How a three-helix minibinder meets TIP41-like protein

The most distinctive residue of this site is an aspartate in a loop of the target, because several positively charged side chains of the binder converge on it. The target is TIP41-like protein from Mandibulata, in a sequence that may be only one domain of the whole, and the binder is a minibinder of 88 residues. The structures and the outcomes below are all computed, not measured, so real binding could turn out differently.

Target sequence: MSRNVVSTPAATEESFDFLPWTIQTVKSHILPSKSTGNSPSKDRHAAFHDLSIPHLPDMVFPDNVLRIQLSNGSGIEFNALDALKLVNDKEDLVKVAIAEAWKESRADMNVSHKVSHPFDWTFTTDYRGTVLGDLKVSATDLRIDMEKLKQKEAILFFDEIHLYEDELADHGCASFSIKVRAMPSGFFVLLRFYLRVDDVLIRINDTRLYYEKDNQYILREYTSKESKAKDLKVPRVFWGDPNEISQHLSLSHSLYEKLEF
Starting binder sequence: MLEQVEAVFKELGKDRSPENLERGTQFYEAVRLFLNELQLELIDIVDEAFAGDKKKRRRLKILVRYGISQALTQVEKFFLKFQSGQYA

Folding the sequences together gives this model.
């Protein structure tokens, strides 16, 4: 699709070599909320039409990507479309838990609008990246050494990529983003899904990716944490800061993998 | 404001005494708290100012959260550079 960009900020693209890997980030504009009317043959939402969700998040960054690849194309990529394809796997469980608490909090309200269910979709995803090419993915007892990450090494590369964000029809916030940093000893990625459903729960799904120089594998660690709002003992100023609130959430699921190349 | 935050880390990073390293950590935490408090206040202002326009209210709240998140990430970058000695 050829783009007719009149007022859209220029996309930025960055690349950093951490042998044998190339780390690439692309940051571009959000998906427009509606057609401009000046591109009648194209629907700017076309790439997302096959999703089985009732509507897209309020902000989607369709061209944003973090890609970490070998010269033969094998690697891992993080993008919004693949993340949103996995939303269906979580909605039934989330809808049930949210529906009862949501109904209690709004028992006296007579509200009718497009999202008439308490929470049709929270956009919760357990997306952990898209494996490209011939990486062998397997379970492992190896763990990311967090003490190595605390070492005060030079930061050779640092970037943040947003994938999507939604306000849950004024009832909370869902956001999905990635941070990447490279140091002389390796590189580290945090892919974070943050969810706050007002007065109901906070959930954080994290994927941590760590490559240590000279290894023949990348470690990938996934955690899903969640706590009901009533059980949180943290000042409310910190509920919107995932770095602060994450340590106060209960672990509900984890997965530990090794990506061999 | 982000230039001013980085300038503080640059100044504290010139002399890496234990006192200055601790001051840098305290400054980082103070900036994080400030940004988190600012976010709450901006969200309250948007909720009040646009109570009658759900669509604009939602868009502005998303932009506030997005902007604060980007600021927090930039401050984190400055702090990591400070801790690693890149401002010495």
């Amino acid at each position: 699709m050829s783009r007719n960009v009149v007022s859209t900020p220029a996309a930025t693209e960055e690349s950093f070599d951490f042998l044998p890997w190339t780390i690439q980030t692309v940051k571009s504009h959000i998906l427009p909320s509606k057609s401009t009317g000046n591109s009648p043959s194209k629907d700017r939402h076309a790439a997302f039409h096959d999703l089985s969700i009732p509507h897209l998040p309020d902000m989607v960054f369709p061209d944003n990507v973090l890609r970490i690849q070998l010269s033969n194309g094998s690697g891992i990529e993080f993008n919004a479309l693949d993340a949103l394809k996995l939303v269906n796997d979580k909605e039934d469980l989330v809808k049930v838990a949210i529906a009862e608490a949501w109904k209690e909090s709004r028992a006296d309200m007579n509200v009718s609008h497009k999202v008439s269910h308490p929470f049709d979709w929270t956009f919760t995803t357990d997306y952990r990246g898209t494996v490209l090419g011939d990486l062998k993915v397997s379970a492992t007892d190896l763990r990311i050494d967090m003490e190595k990450l605390k070492q005060k090494e030079a930061i050779l590369f640092f970037d943040e990529i947003h994938l999507y964000e939604d306000e849950l029809a004024d009832h909370g916030c869902a956001s999905f983003s990635i941070k990447v940093r490279a140091m002389p000893s390796g590189f580290f990625v945090l892919l974070r899904f943050y969810l706050r459903v007002d007065d109901v729960l906070i959930r954080i799904n994290d994927t941590r990716l760590y490559y240590e120089k000279d290894n023949q594998y990348i470690l990938r660690e996934y955690t899903s944490k969640e706590s009901k709002a009533k059980d949180l003992k943290v000042p409310r100023v910190f509920w919107g800061d995932p770095n602060e609130i994450s340590q106060h959430l209960s672990l509900s699921h984890s997965l530990y993998e090794k990506l061999e190349f | 404001m982000l230039e001013q935050v980085e300038a503080v880390f640059k100044e504290l990073g010139k002399d890496r005494s234990p006192e200055n390293l601790e001051r840098g950590t305290q400054f980082y935490e103070a900036v994080r708290l400030f940004l988190n408090e600012l976010q709450l206040e901006l969200i309250d202002i948007v909720d009040e100012a646009f109570a009658g326009d759900k669509k604009k209210r939602r868009r502005l709240k998303i932009l506030v959260r997005y902007g604060i998140s980007q600021a927090l990430t930039q401050v984190e970058k400055f702090f990591l550079k400070f801790q690693s000695g890149q401002y010495a």

The aspartate is target Asp170. In the starting model it forms salt bridges with binder Arg57 and Lys61, and binder Arg58 lies against it. Around it the target offers three kinds of surface: more acid, at Glu165 and Glu167; a greasy strand and loop, with Phe158 and Ile155; and a helix whose Val237 and Phe238 sit near the acidic Asp241 and Glu244. Binder helix 2 covers the target's helix, while binder helix 3 runs along the strands and loops. Each trial below changes the best design so far, called the parent sequence, and a change is kept only if the model ranks it higher.

Trial 1 is R59S + I62K, both in binder helix 3. Arg59 has no lasting contact with the target, whereas Ile62 nestles against target Asp58, Met59, Glu165 and Glu167. Predicted affinity falls sharply, and the parent sequence stays. Lys62 still reaches Asp58, Met59 and Glu167 but loses Glu165, and it forms no salt bridge with either glutamate. A charged side chain is probably a poor stand-in for a greasy one beside Met59.

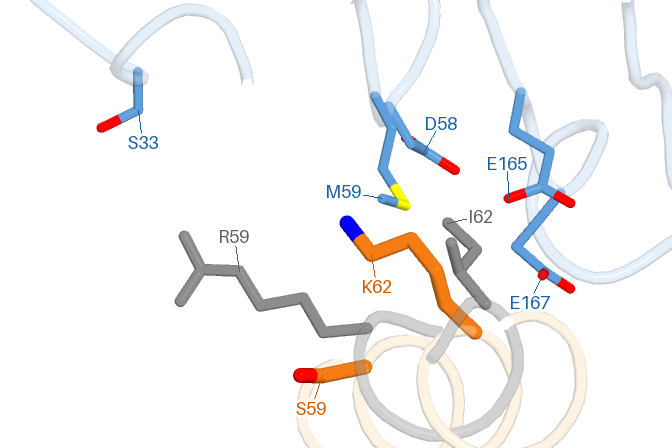
Close-up of I62K and R59S, with the old side chains in gray, the new ones in orange and target residues, including Met59, Glu165 and Glu167, in blue. Throughout, dashed lines are the polar contacts of just the one model drawn; a bond that most other predictions lack is treated as absent in the text.

Trial 2 is E76I + L80M, again in helix 3. Binder Glu76 forms a salt bridge with target Lys179, and binder Leu80 rests on target Ile155 and Phe158. The pair ranks worse than the parent sequence, which is retained. Met80 keeps both of Leu80's contacts, while Ile76 trades the salt bridge for contact with Phe158. Leaving Lys179 without its partner may be part of the cost, though binder Arg32 also loses its salt bridges with target Asp241 and Glu244.

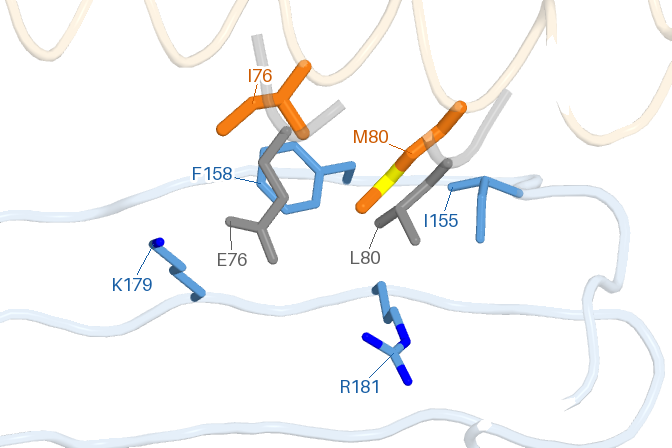
Close-up of L80M and E76I beside target residues Ile155, Phe158, Lys179 and Arg181.

Trial 3 is I62Y + Q70H. Ile62 has the four target neighbors already described, and binder Gln70 only grazes target Glu160. By the model, this version is much less likely to bind, so neither replacement is carried forward. Tyr62 holds on to Met59 alone, and His70 touches nothing steadily. The likely reason is size: a bulky ring seems not to fit where the smaller Ile did.

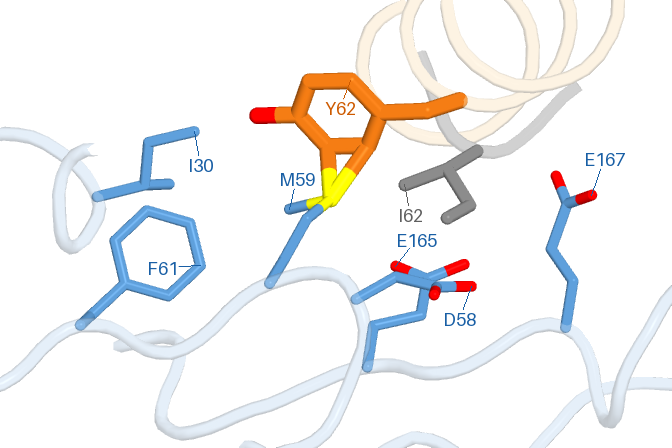
Close-up of I62Y near target residues Asp58, Met59, Glu165 and Glu167.

Trial 4 is D47E + K81M. Binder Asp47, in helix 2, sits uncomfortably close to target Asp170, since both are negative, and binder Lys81, in helix 3, has no lasting contact. The modelled interaction gets stronger, and both replacements enter the parent sequence. Glu47 is no longer held near Asp170, and Met81 now lies against target Ile155. Less repulsion and more greasy contact could each contribute; the trial does not separate them.

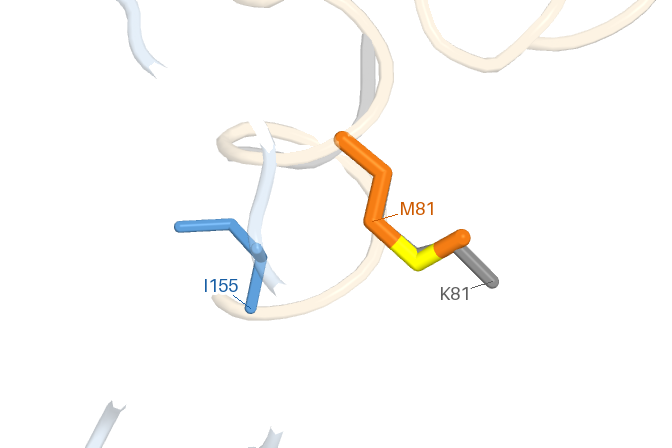
Close-up of K81M beside target Ile155.

Trial 5 is R65K + L80T. Binder Arg65 forms a salt bridge with target Glu167 and touches target Cys173, but it also lies near target Arg196, a like charge. Leu80 covers Ile155 and Phe158. The double replacement is predicted to destabilize the complex badly, and the parent sequence is unchanged. Lys65 pairs with both Glu165 and Glu167 but gives up Cys173; Thr80 keeps Ile155 and loses Phe158. Thr is smaller and more polar than Leu, which probably leaves the greasy patch poorly covered.

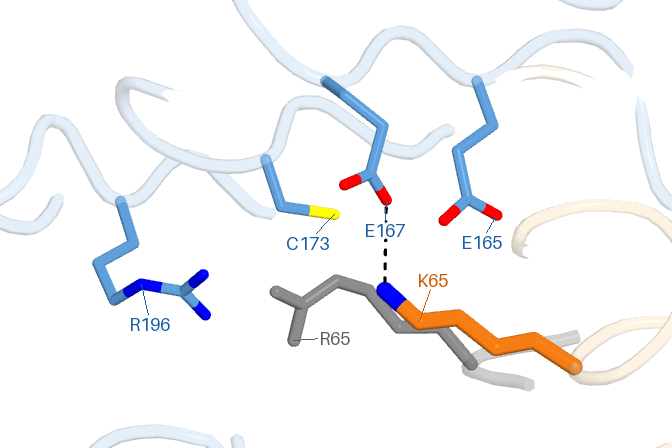
Close-up of R65K near target residues Glu165, Glu167, Cys173 and Arg196.

Trial 6 is L63I + Q86M. Binder Leu63 makes only slight contact with target Met59. Binder Gln86, in the loop after helix 3, lies against target Ala154 and Ile155, and its side chain hydrogen-bonds to the backbone of Ile155. The result ranks worse, and the parent sequence stands. Ile63 has no steady contact, and Met86 keeps only Ala154. A Met side chain cannot replace the amide's hydrogen bond, a plausible source of the loss.

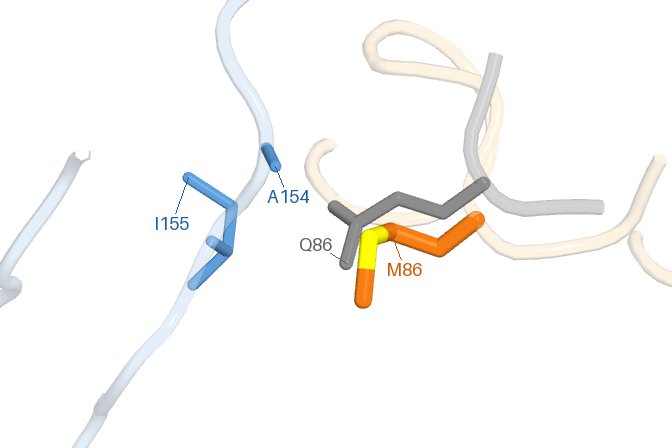
Close-up of Q86M beside target residues Ala154 and Ile155.

Trial 7 is Q4K + R58K. Binder Gln4, in helix 1, is away from the target. Arg58 touches target Glu167, Ala169 and Asp170, with a salt bridge to Asp170. Predicted affinity hardly moves, so the parent sequence is kept. Lys4 remains out of contact, while Lys58 stays near Glu167 and Ala169 and forms its salt bridge with target Asp58 instead. With acids on several sides, either long, positively charged side chain seems able to find a partner.

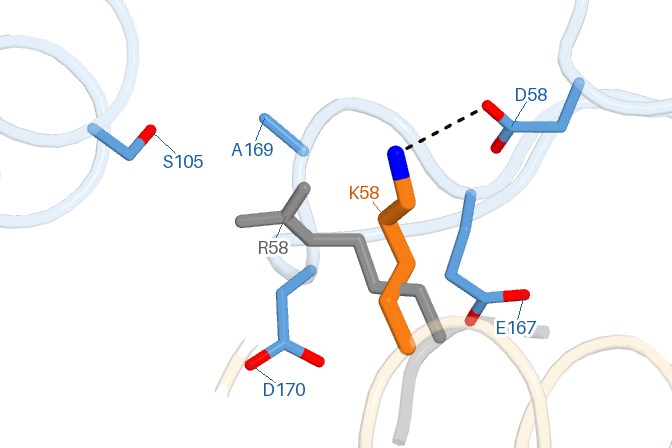
Close-up of R58K among target residues Asp58, Glu167, Ala169 and Asp170.

Trial 8 is R57K + L80R. Arg57 is salt-bridged to target Asp170, and Leu80 sits on Ile155 and Phe158. The pair is less likely to bind, by the model, and is dropped. Lys57 preserves the salt bridge, but Arg80 loses Phe158 and ends up close to target Arg181. Two positive charges side by side, in place of a greasy contact, offer a reasonable explanation.

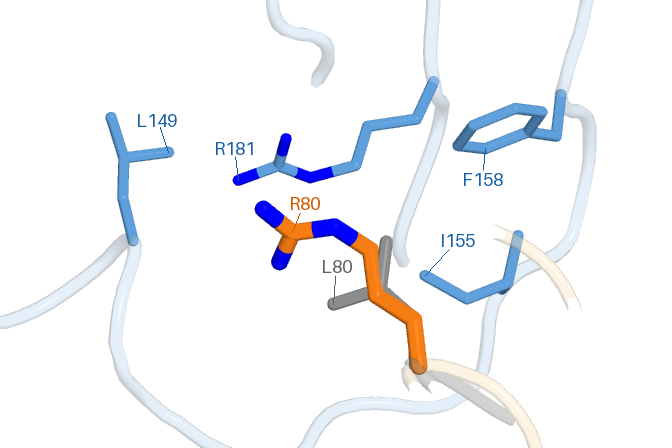
Close-up of L80R near target residues Ile155, Phe158 and Arg181.

Trial 9 is R65I + L72R. Arg65 has the mixed surroundings described earlier: a salt bridge to Glu167, contact with Cys173, and Arg196 nearby. Binder Leu72, also in helix 3, has no lasting contact. This combination ranks better, and both replacements join the parent sequence. Ile65 keeps Cys173 without bringing a positive charge near Arg196. Arg72 hydrogen-bonds through its side chain to the backbone of target Gly240 and lies against Asp241, an acid that suits its charge. Which replacement matters more is not resolved.

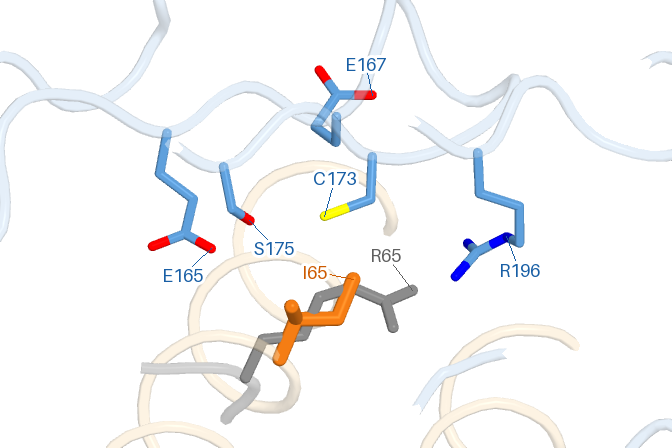
Close-up of R65I near target residues Glu167, Cys173, Ser175 and Arg196.

Trial 10 is R32T + L40Y, both in helix 2. Arg32 forms salt bridges with target Asp241 and Glu244, and binder Leu40 rests on target Val237. The modelled interaction becomes far weaker, and the parent sequence remains. Thr32 scarcely reaches Asp241, and Tyr40 makes only faint contact with Arg236, Val237 and Gly240. Thr has no charge to offer the two acids, which probably hurts, though the poor fit of Tyr40 may matter as well.

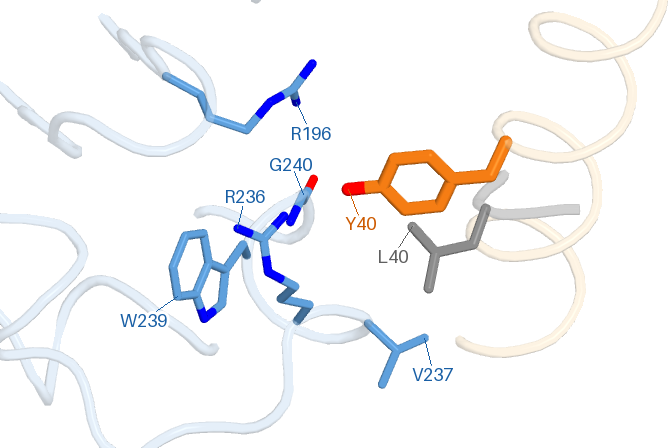
Close-up of L40Y near target residues Arg236, Val237, Trp239 and Gly240.

Trial 11 is R32K + R72L, the second of which restores the starting residue at position 72. Arg32 pairs with Asp241 and Glu244; Arg72 holds the Gly240 backbone and Asp241. The complex is predicted to be strongly destabilized, so both arginines stay. Neither Lys32 nor Leu72 has a steady contact, and binder Asn36 and Glu37 lose their hold on Val237. Removing two arginines from an acidic patch likely loosens helix 2, but their shares cannot be told apart.

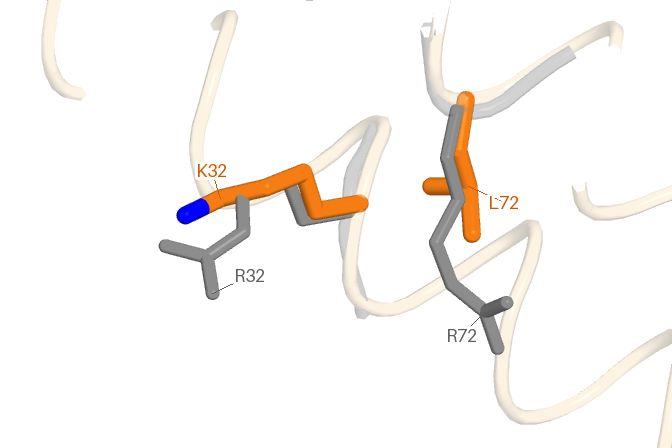
Close-up of R32K and R72L, with the old binder laid onto the new pose and no target residue close enough to be drawn.

Trial 12 is N36R + Y66F. Asn36 lies against target Val237 and Asp241 and hydrogen-bonds to Asp241. Binder Tyr66 touches target Met59, Phe61, His162 and Glu165. This version ranks far worse, and the parent sequence holds. The whole binder shifts in the model: Arg36 only brushes Val237, and Phe66 has weak contact with Ser28 and Phe61. Because everything moves together, the contacts do not show which replacement is to blame.

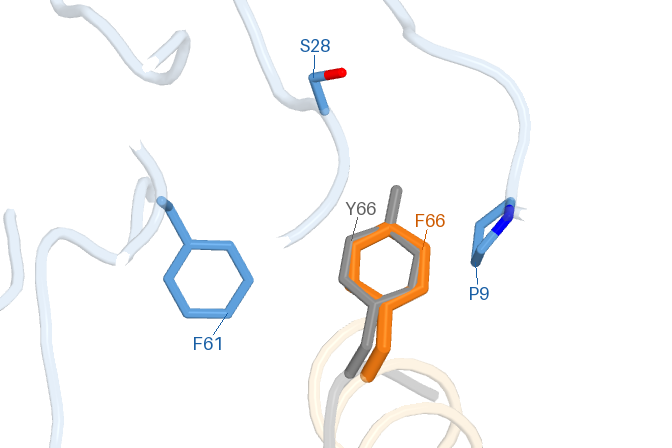
Close-up of Y66F, with the old binder laid onto the new pose, near target residues Pro9, Ser28 and Phe61.

Trial 13 is I62H + Q86L. In the current parent sequence Ile62 touches Asp58, Met59, Glu165, Asp166 and Glu167, and Gln86 keeps its hydrogen bond to the Ile155 backbone. Predicted affinity drops steeply, and both replacements are discarded. His62 retains every neighbor and even adds hydrogen bonds to Asp58 and to the backbone of Glu167. Leu86 still covers Ala154 and Ile155 but, lacking an amide, loses its hydrogen bond. That loss may contribute, yet it hardly accounts for so large a fall.

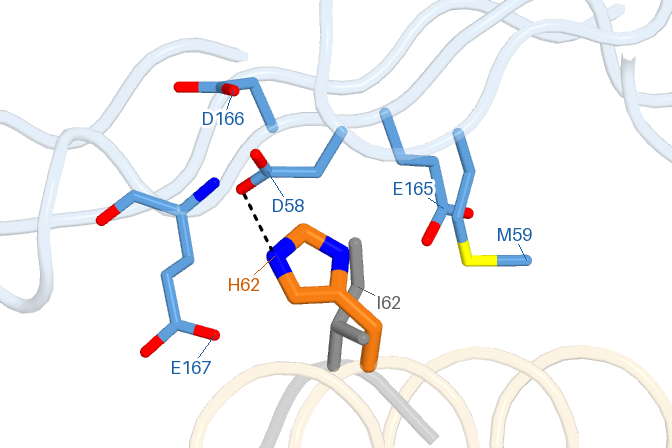
Close-up of I62H among target residues Asp58, Met59, Glu165, Asp166 and Glu167.

Trial 14 is N36I + I62L. Asn36 has its hydrogen bond to Asp241 and its contact with Val237; Ile62 has its five neighbors. The pair is much less likely to bind, by the model, and the parent sequence continues. Ile36 merely skims Asp241, and Leu62 loses only Asp166. A greasy side chain cannot hydrogen-bond to the acid, so position 36 offers the clearer explanation, without clearing Leu62.

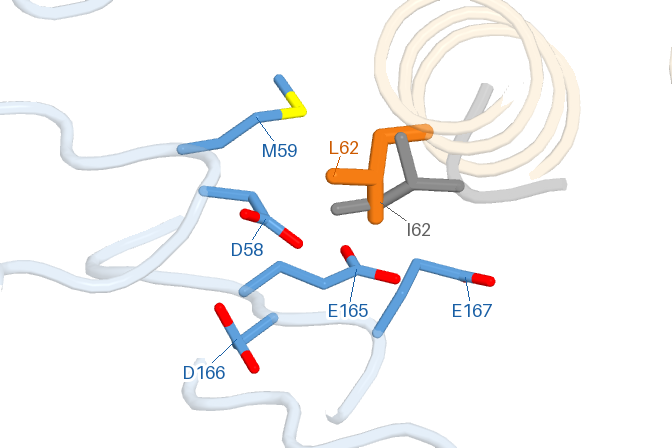
Close-up of I62L among target residues Asp58, Met59, Glu165, Asp166 and Glu167.

Trial 15 is K61H + E76I. Lys61 is salt-bridged to target Asp170, and Glu76 to target Lys179. The double replacement ranks far worse and goes no further. The model no longer places the binder with confidence, so new contacts cannot be read. Weakening one charge pair and removing another would fit the result, but this remains a guess.

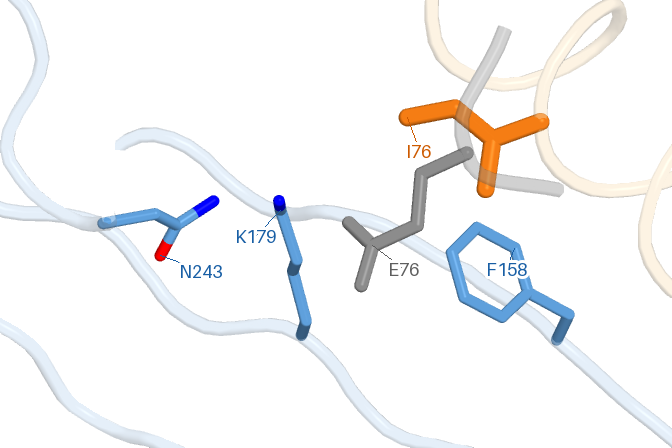
Close-up of E76I near target residues Phe158, Lys179 and Asn243.

Trial 16 is R72Y + S84A. Arg72 bonds to the Gly240 backbone and lies against Asp241, while binder Ser84 sits on target Glu153. The modelled interaction weakens greatly, leaving the parent sequence in place. Tyr72 still touches Asp241 but not through a charge, and its hydrogen bond to Gly240 is gone; Ala84 keeps Glu153. The missing positive charge beside an acid is the likelier cause.

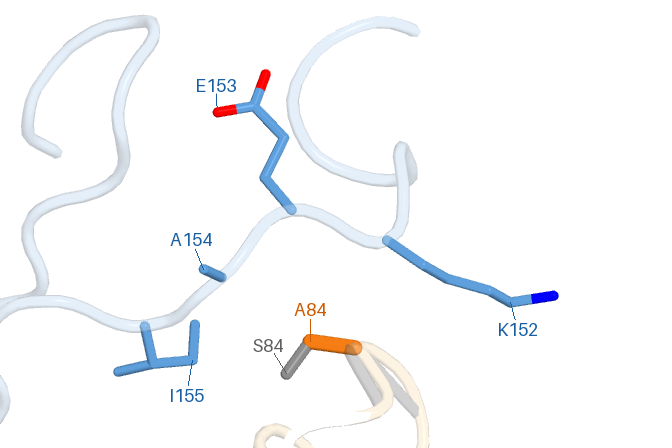
Close-up of S84A near target residues Lys152, Glu153, Ala154 and Ile155.

Trial 17 is E37L + K61E. Binder Glu37, in helix 2, rests on target Val237, and Lys61 pairs with Asp170. Predicted affinity falls by a wide margin, and neither replacement is kept. Leu37 maintains the Val237 contact, but Glu61 now faces Glu167 and Asp170, both negative like itself. Repulsion there is the probable reason.

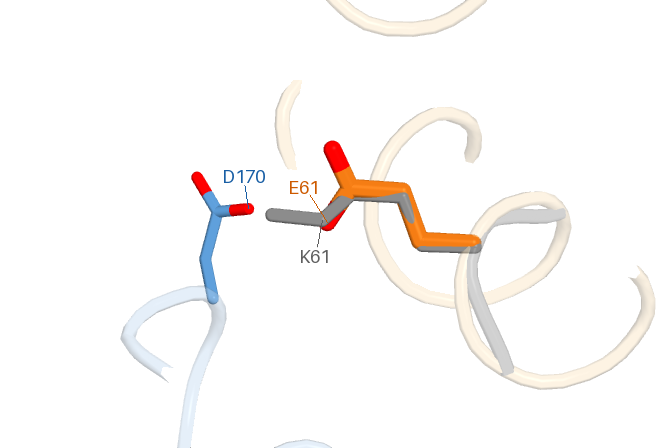
Close-up of K61E beside target Asp170.

The best design overall is therefore the parent sequence from trial 9, which carries D47E + K81M + R65I + L72R. The model ranks it far above the starting design and places its interface with confidence.

Final binder sequence: MLEQVEAVFKELGKDRSPENLERGTQFYEAVRLFLNELQLELIDIVEEAFAGDKKKRRRLKILVIYGISQARTQVEKFFLMFQSGQYA

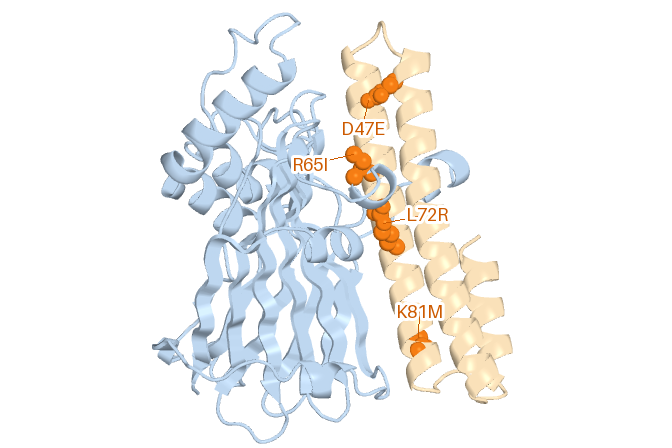
The whole final complex, with the target in pale blue, the binder in pale orange and the side chains that differ from the start as orange spheres.

What this target wants, as far as the predictions go, is charge matched closely to each patch. Facing Asp170 and its acidic neighbors, they favor positive side chains at 57, 58 and 61. Lys serves about as well as Arg at 58, while His and Glu at 61 both appear in much weaker designs. Against Asp241 and Glu244 they favor Arg at 32, where Thr and Lys both accompany large losses, and Arg at 72, where Leu and Tyr do. Asn36 belongs to the same patch, and neither Arg nor Ile replaces it well. Glu76 suits Lys179, and both trials with Ile there rank lower.

The greasy positions are equally particular. Leu80, over Ile155 and Phe158, outranks the versions with Met, Thr or Arg, and Leu40 appears to suit Val237 better than Tyr. At 62 the predictions favor Ile over Lys, Tyr, His and Leu, even when most contacts survive, for reasons the contacts do not fully show. At 65, Ile beside Cys173 arrives with a gain, whereas Lys comes with a loss. Gln86 is best left able to hydrogen-bond to the Ile155 backbone, which Met and Leu cannot do.

The things to avoid are negative charge near Asp170, positive charge near Arg181 or Arg196, and greasy side chains where an acid needs a partner. Since every trial pairs two replacements, these lessons about single positions remain provisional.